# Side-chain substitutions in an antibody against a single-stranded DNA-binding protein

The target is the SSB domain of single-stranded DNA-binding protein 3 from Clostridium acetobutylicum.

Target sequence: MNKVVLIGRLTKDPELKFTPGTGTAVASFTLAVDRRFKKEGQQEADFIPIVVWGKQAESTANYMSKGKLMGVSGRIQTRSYDAKDGTRRYVTEIVAEEVQFLE

Starting antibody Fv, with VH and VL each numbered sequentially: VH: QVQLVQSGAEVKKPGASVKVSCKASGYTITTYILHWVRQAPGQGLEWMGWIEPKYGVKNYAQKVQGRVTMTADTSTSTAYMDLRSLRSDDTAVYYCARTSSDYIIAVWGQGTTVTVSS VL: DIVMTQTPLSLSVTPGQPASISCKSSQSLHSSPFGDLLYWYLQKPGQPPQLLIYEVSNRFSGVPDRFSGSGSGTDFTLKISRVEAEDVGIYYCMQVLASPNTFGQGTKVEIK

Computed backbone of the complex, before any changes:
Amino acid sequence: MNKVVLIGRLTKDPELKFTPGTGTAVASFTLAVDRRFKKEGQQEADFIPIVVWGKQAESTANYMSKGKLMGVSGRIQTRSYDAKDGTRRYVTEIVAEEVQFLE
Amino acid sequence: QVQLVQSGAEVKKPGASVKVSCKASGYTITTYILHWVRQAPGQGLEWMGWIEPKYGVKNYAQKVQGRVTMTADTSTSTAYMDLRSLRSDDTAVYYCARTSSDYIIAVWGQGTTVTVSS
Amino acid sequence: DIVMTQTPLSLSVTPGQPASISCKSSQSLHSSPFGDLLYWYLQKPGQPPQLLIYEVSNRFSGVPDRFSGSGSGTDFTLKISRVEAEDVGIYYCMQVLASPNTFGQGTKVEIK
């Protein structure tokens, strides 16, 4: 079982790209999710990388911008890649299955 | 009914250009990706590229990069493939093809025969 | 470029008999979150290509269930359980993972 449900605000406008083979839209952004208990001197939100695919990616890039509130449900995905400097990088991100534009 | 209707056959000399049109009907042309695929006489299929008409994003096969321009005119619901500096090995039937919402290439035009001969 | 290799290049089949076409890619066609990006097309004589199978094993709308696709990674197969006269034409596999998208050489299927 792998399921995540988040409500948060975009830290930047979504980045919209298209895959080279099919032209499939993909939108990437970071969601700031407030922590339940905020303490002085501690980070008040978690910053969760989100990836949205296909037509939802296009609508997310169209309707959402920095600071707007949205809901995301999906799954956690881990992946790795070789960076331009030759180092191996590891990424944990949420692959959205459903999105809701709340503002 | 979704339909792609292409322009008629063309005969060109080496060094000329050709512009093939692909008129879309039954849907809004900005909704889906359009691919261009060609087929030389007696040969298999060769992908040339795609255009995403809403954002104007394009991806061309490297073999034709620099000689091809793909465009879409939303006011006339027509896509175009312009191939310049024609060579005899550009002789082919040229197809436009539309994707589905899942980006699957599913709807094909009837094809346009382009003959390049001296 | 990802090279797509089809075998055989030609089939002559008795009506009602099965046919099988192999397609091998020079590298994995796996994509996340989509899976393997391999399609099958049929081009009947004098017609544009028509989609049969998308993403390895999914029959496109209106395609008879005698067509089935299977495979993963680099090895893929199209099967026709009972070849009919209307199945005559050239079958192509296509990868859509990378630019350029590439087709196999084609397999001509004819009735003997």
């Amino acid at each position: 079982m792998n399921k995540v449900v988040l409500i948060g605000r975009l830290t930047k406008d979504p980045e919209l790209k298209f895959t080279p083979g099919t032209g499939t839209a993909v939108a990437s952004f970071t969601l700031a999710v407030d922590r339940r208990f905020k303490k002085e001197g501690q980070q008040e939100a978690d910053f969760i990388p989100i990836v949205v695919w296909g037509k939802q990616a296009e609508s997310t890039a169209n309707y959402m911008s920095k600071g707007k509130l949205m809901g995301v449900s999906g799954r956690i995905q881990t992946r790795s890649y070789d960076a331009k400097d030759g180092t191996r990088r590891y990424v944990t991100e949420i692959v959205a299955e459903e999105v809701q534009f709340l503002e | 009914q979704v339909q792609l209707v292409q322009s008629g056959a063309e005969v060109k000399k080496p060094g000329a250009s050709v512009k093939v049109s692909c008129k879309a009907s039954g849907y809004t042309i900005t909704t889906y990706i359009l691919h261009w695929v060609r087929q030389a006489p007696g040969q298999g299929l060769e992908w040339m590229g795609w255009i995403e008409p809403k954002y104007g994003v394009k991806n061309y096969a490297q073999k034709v990069q620099g000689r091809v321009t793909m465009t879409a005119d939303t006011s006339t619901s027509t896509a175009y493939m312009d191939l310049r500096s024609l060579r005899s090995d550009d002789t082919a039937v040229y197809y436009c093809a539309r994707t589905s919402s899942d980006y699957i290439i599913a709807v094909w035009g009837q094809g346009t025969t382009v003959t390049v001969s001296s | 470029d990802i090279v797509m290799t089809q075998t055989p290049l030609s089939l002559s089949v008795t009506p009602g008999q099965p046919a099988s076409i192999s397609c091998k890619s020079s590298q994995s066609l796996h994509s996340s979150p989509f899976g393997d990006l391999l399609y099958w097309y049929l081009q009947k004589p004098g017609q544009p290509p028509q989609l049969l199978i998308y993403e390895v094993s999914n029959r496109f709308s209106g395609v008879p269930d005698r067509f089935s696709g299977s495979g993963s990674g680099t090895d893929f197969t199209l099967k026709i359980s009972r070849v009919e006269a209307e199945d005559v034409g050239i079958y192509y596999c296509m990868q859509v993972l990378a630019s350029p998208n590439t087709f196999g050489q084609g397999t001509k299927v004819e009735i003997k």

All structures and effects on binding described here come from computer prediction, not from experiments.

## Mutant 1

VH I33V + VL S32E + VL P33Q sends computed binding sharply down from the starting design, which remains the incumbent, or best design so far. Originally, VH Ile33 grazes target Thr22 and Gly23, while in CDR-L1, VL Ser32 hydrogen-bonds to target Gln77 and VL Pro33 rests against target Trp53. The mutant cannot be placed reliably, so its contacts cannot explain the drop.

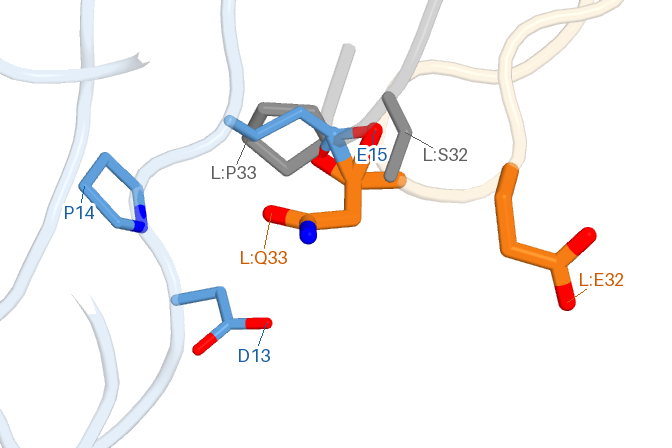
VL P33Q and S32E, with the old binder overlaid on the new pose, old side chains in gray, new ones in orange and target Asp13, Pro14 and Glu15 in blue. Here and below, any dashes link polar atoms that lie close in one sampled model; the text goes by what most predictions agree on, which may be fewer bonds.

## Mutant 2

With VH I33V + VL P33Q + VL V56A, computed binding goes down. VH Val33 sits against target Gly23, VL Gln33 adds a hydrogen bond to its contact with target Trp53, and VL position 56 stays outside the interface. Elsewhere, VL Ser32 loses its bond to target Gln77 and VH Asn59 leaves target Pro20. These losses may outweigh the gains, which include a salt bridge from VH Lys54 to target Glu58.

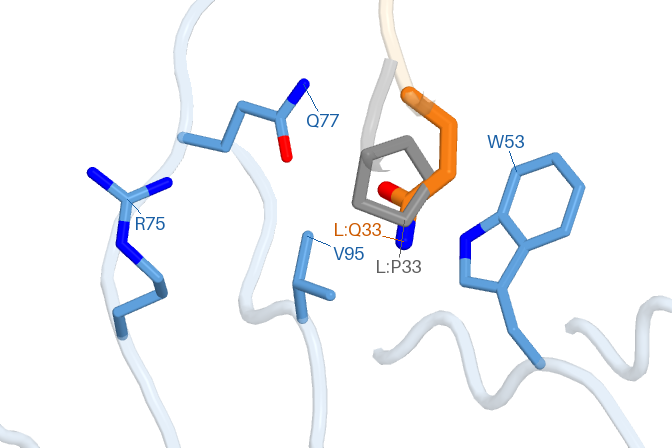
VL P33Q with target Trp53, Arg75, Gln77 and Val95.

## Mutant 3

VH E52A + VL F34L + VL N101P leaves computed binding about level. VH Ala52 gives up contact with target Phe18 but removes a negative charge near target Glu58. VL Leu34 keeps target Trp53 and loses Thr24. In CDR-L3, VL Pro101 still touches target Gly21 but cannot donate a hydrogen bond to its backbone. Reduced repulsion may offset the lost contacts.

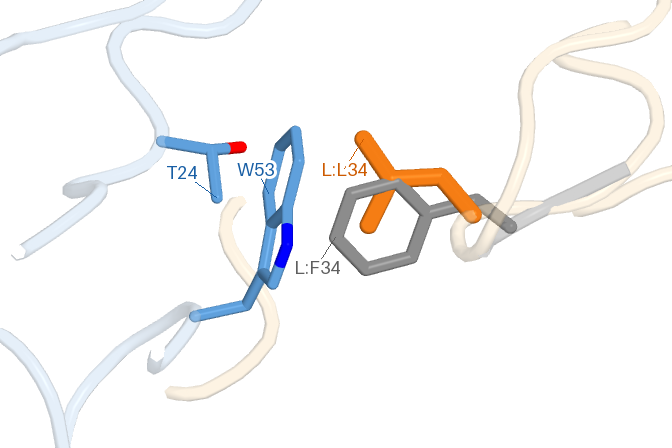
VL F34L with target Thr24 and Trp53.

## Mutant 4

For VH T31D + VH E52A + VL S32E, computed binding goes up, and this mutant becomes the incumbent. VH Asp31 retains the backbone hydrogen bond to target Lys55, and VL Glu32 retains the bond to target Gln77. VH Ala52 again removes the charge beside target Glu58, to which VH Tyr55 now hydrogen-bonds.

Better charge matching is a plausible explanation: an acid leaves the vicinity of target Glu58, while others arrive near target Lys55 and Arg75. No single substitution can take the credit.

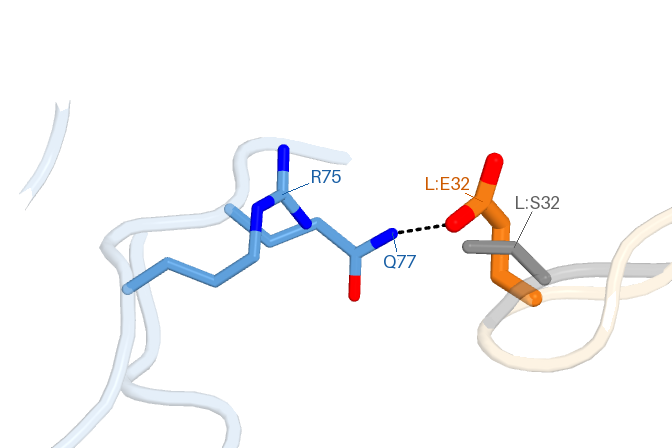
VL S32E with target Arg75 and Gln77.

## Mutant 5

Adding VH K54L + VH N59V + VL F34M makes little difference to computed binding. Both CDR-H2 positions only skim the target, before and after. The flexible, nonpolar VL Met34 covers target Thr24 and Trp53 as phenylalanine does, suggesting that an aromatic ring is optional here.

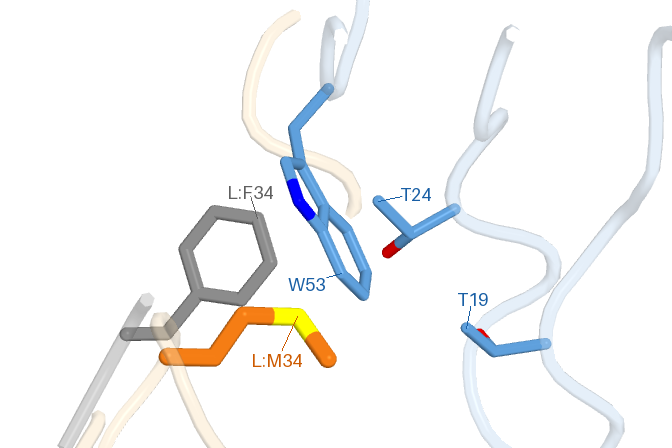
VL F34M with target Thr19, Thr24 and Trp53.

## Mutant 6

With VL H30Y + VL P33E + VL L37S, all in CDR-L1, computed binding holds steady. VL positions 30 and 37 make no lasting target contact in either form, and VL Glu33 takes over proline's place against target Trp53. VH Asn59 engages target Pro20 while VL Glu32 loses its bond to target Gln77, perhaps an even trade.

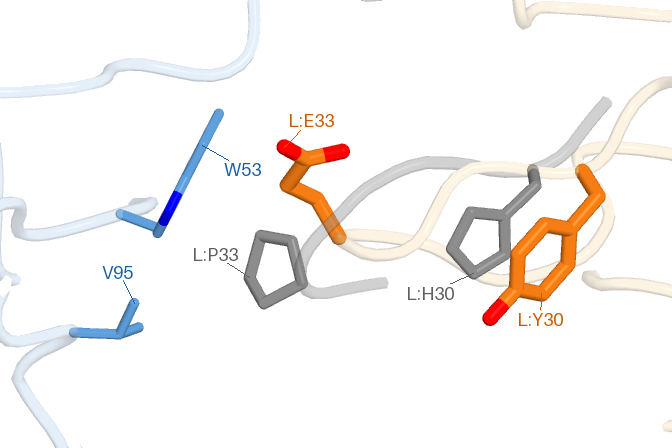
VL P33E and H30Y with target Trp53 and Val95.

## Mutant 7

VH I33V + VH K58T + VL H30F leaves computed binding essentially unchanged. VH Val33 settles against target Gly23, which isoleucine only brushes, and the other substituted sites stay clear of the target. Hydrogen bonds from VH Trp50 to target Gly21 and from VL Glu32 to target Gln77 disappear without an evident net cost.

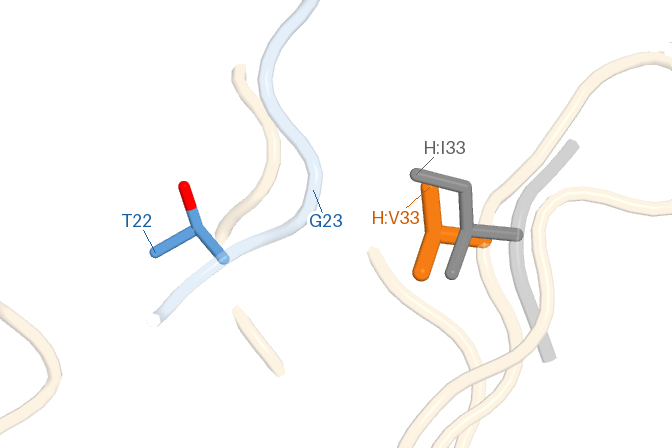
VH I33V with target Thr22 and Gly23.

## Mutant 8

VH S101D + VL H30Y + VL P33Q nudges computed binding up, and all three pass into the new incumbent. In CDR-H3, VH Asp101 touches target Lys55 less than serine does, although opposite charges can attract across a gap. VL Gln33 preserves the contact with target Trp53, and VL Tyr30 makes none that persists. VH Tyr103 gains a hydrogen bond to the backbone of target Gly54, which may contribute to the small gain.

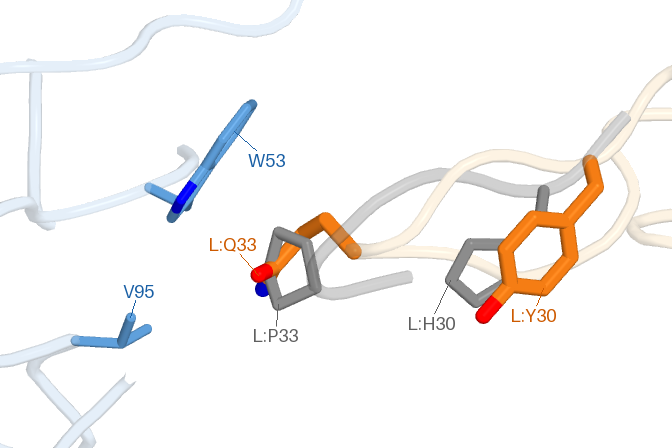
VL P33Q and H30Y with target Trp53 and Val95.

## Mutant 9

After VH G56R + VL F34L + VL L37Q, computed binding stays about the same. VH Arg56, like the glycine it replaces, finds no stable partner. The smaller VL Leu34 keeps target Trp53 but releases Thr24, and VL Gln37 just reaches target Thr22. VH Trp50 loses packing against target Phe18 and Pro20, possibly balanced by gains such as a bond from VH Asn59 to the Pro20 backbone.

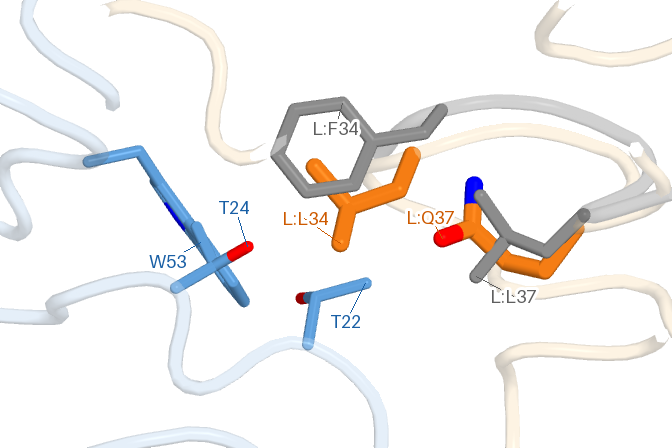
VL F34L and L37Q with target Thr22, Thr24 and Trp53.

## Mutant 10

With VH D101Q + VH Y103Q + VL N101Q, computed binding goes far down. In the incumbent, VH Tyr103 lays its ring over target Gly23, Thr24 and Gly54 and hydrogen-bonds to Glu58 and the Gly54 backbone. VL Asn101 bonds to the backbone of target Gly21, and VH Asp101 lies near target Lys55.

The mutant has no trustworthy pose. Losing the ring is a reasonable suspect, since glycines expose flat stretches of backbone that suit an aromatic face.

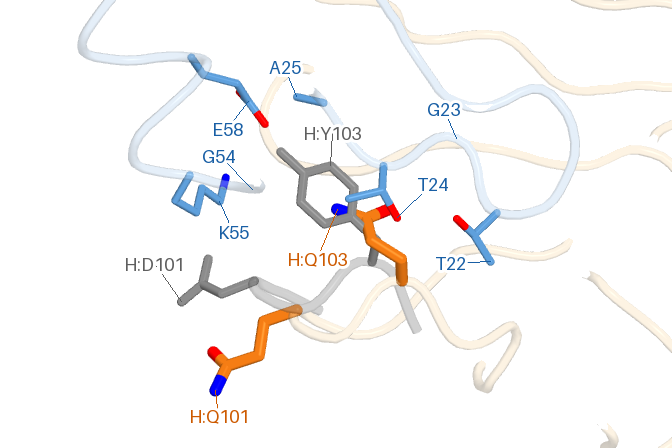
VH Y103Q and D101Q with target Gly23, Thr24, Gly54, Lys55 and Glu58.

## Mutant 11

VL Q33L + VL A98M + VL N101A drives computed binding steeply down. VL Leu33 reaches target Val95 as well as Trp53, but in CDR-L3 both VL Met98 and VL Ala101 lose touch with target Gly21. Proline at VL position 101 keeps that contact in mutant 3 and is tolerated, so a close fit to this target loop may matter more than the hydrogen bond. The bulkier methionine could also be responsible.

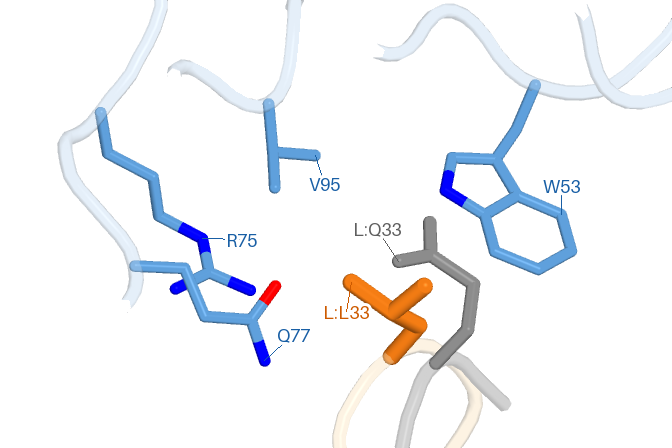
VL Q33L with target Trp53, Arg75, Gln77 and Val95.

## Mutant 12

For VH I29L + VH D101S + VL Q33E, computed binding goes down slightly. VH position 29 remains out of contact, and VL Glu33 still lies against target Trp53. Restoring VH Ser101 recovers packing with target Lys55 but removes the complementary charge, and VH Tyr103 loses its bond to target Gly54. This mirrors mutant 8 and hints at a modest benefit from aspartate.

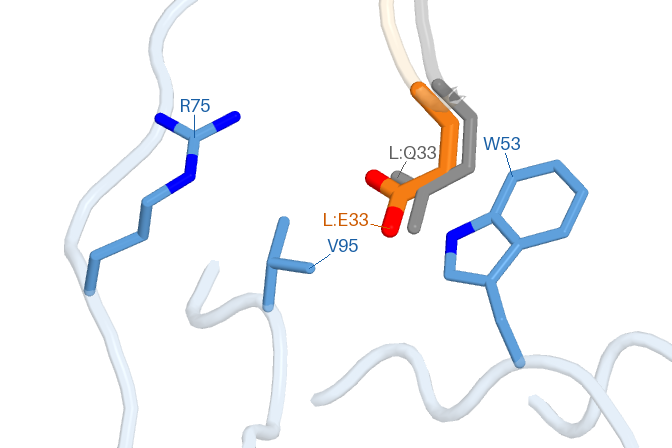
VL Q33E with target Trp53, Arg75 and Val95.

## Mutant 13

VH N59L + VH D101W + VH Y103Q brings computed binding down by a wide margin. VH Leu59 maintains contact with target Pro20, and VH Trp101 leans on target Lys55. VH Gln103, however, keeps only target Thr24, losing tyrosine's interactions with Gly23, Gly54 and Glu58. VH Trp50 also loosens its hold on target Pro20 and Gly21. Glutamine probably cannot replace the broad ring, though it is not tested alone.

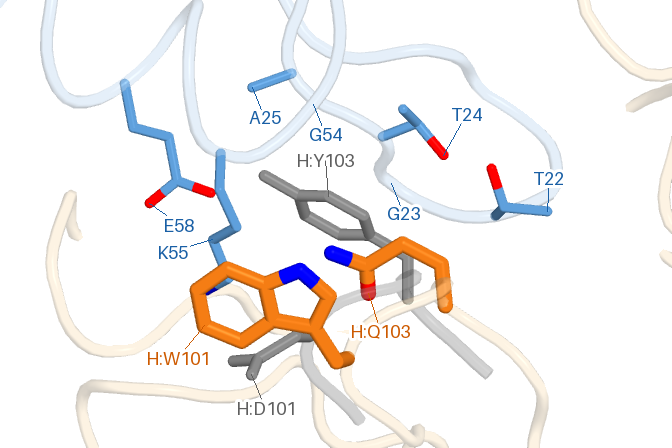
VH Y103Q and D101W with target Gly23, Thr24, Gly54, Lys55 and Glu58.

## Mutant 14

With VH I33S + VH Y103A + VL V96A, computed binding goes down heavily. Each substitution shrinks a side chain facing the target stretch from Thr22 to Thr24, where VL Val96 normally meets Thr22. No dependable pose emerges, but the result fits a need for substantial packing here.

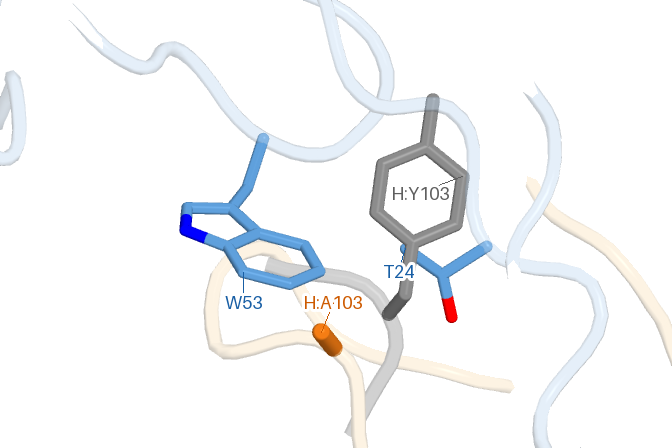
VH Y103A with target Thr24 and Trp53, the old binder overlaid on the new pose.

## Mutant 15

VL S31H + VL F34L + VL L37Q edges computed binding up, making this mutant the incumbent. VL His31 brings a ring against target Trp53, where serine has no steady contact. VL Leu34 covers target Thr24 and Trp53, VL Gln37 grazes target Thr22, and VH Ile33 closes in on target Gly23. The neutral mutant 9 shares F34L + L37Q, so histidine is the likeliest contributor, although that mutant also carries VH G56R.

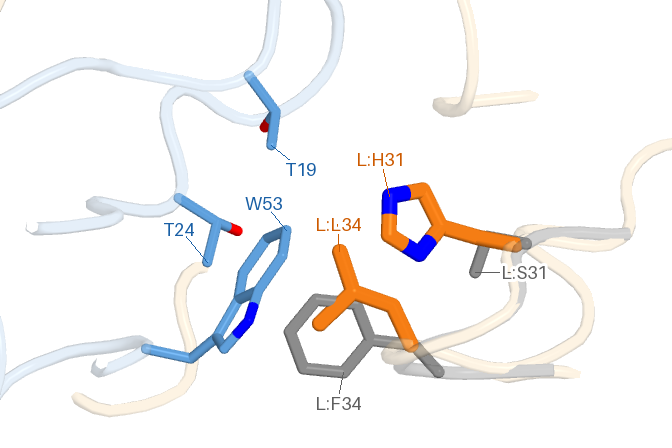
VL F34L and S31H with target Thr19, Thr24 and Trp53.

## What this target wants from a binder

Mutant 15 is the best design overall, with computed binding far above the start and a confidently predicted interface. It carries VH T31D + E52A + S101D and VL H30Y + S31H + S32E + P33Q + F34L + L37Q.

Final design: VH: QVQLVQSGAEVKKPGASVKVSCKASGYTITDYILHWVRQAPGQGLEWMGWIAPKYGVKNYAQKVQGRVTMTADTSTSTAYMDLRSLRSDDTAVYYCARTSDDYIIAVWGQGTTVTVSS VL: DIVMTQTPLSLSVTPGQPASISCKSSQSLYHEQLGDQLYWYLQKPGQPPQLLIYEVSNRFSGVPDRFSGSGSGTDFTLKISRVEAEDVGIYYCMQVLASPNTFGQGTKVEIK

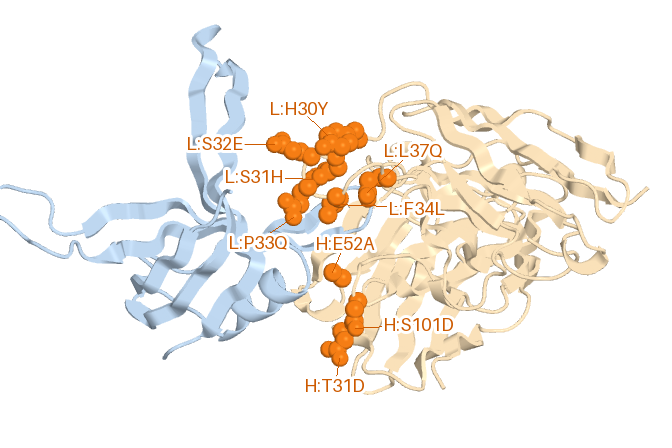
The final complex, with the target in pale blue, the binder in pale orange and side chains that differ from the start as orange spheres.

The predictions favor an aromatic core that also forms hydrogen bonds. VH Tyr103 spans target Gly23, Thr24, Gly54 and Glu58. VH Trp50 and Tyr55, never substituted, flank target Phe18. The target loop from Pro20 to Thr22 appears to prefer compact, closely fitting partners such as VL Val96, Ser99 and Asn101.

Around this core, the models favor acids at VH positions 31 and 101 near target Lys55, and a small neutral residue at VH position 52 near target Glu58. VL Glu32 and Gln33 supply polar partners for target Gln77 and Arg75. Target Trp53 suits a ring at VL position 31 and accepts several nonpolar side chains at VL position 34.

The predictions argue against replacing VH Tyr103, pulling CDR-L3 away from target Gly21 or placing an acid beside target Glu58. Each of these lessons is inferred from substitutions made in combination.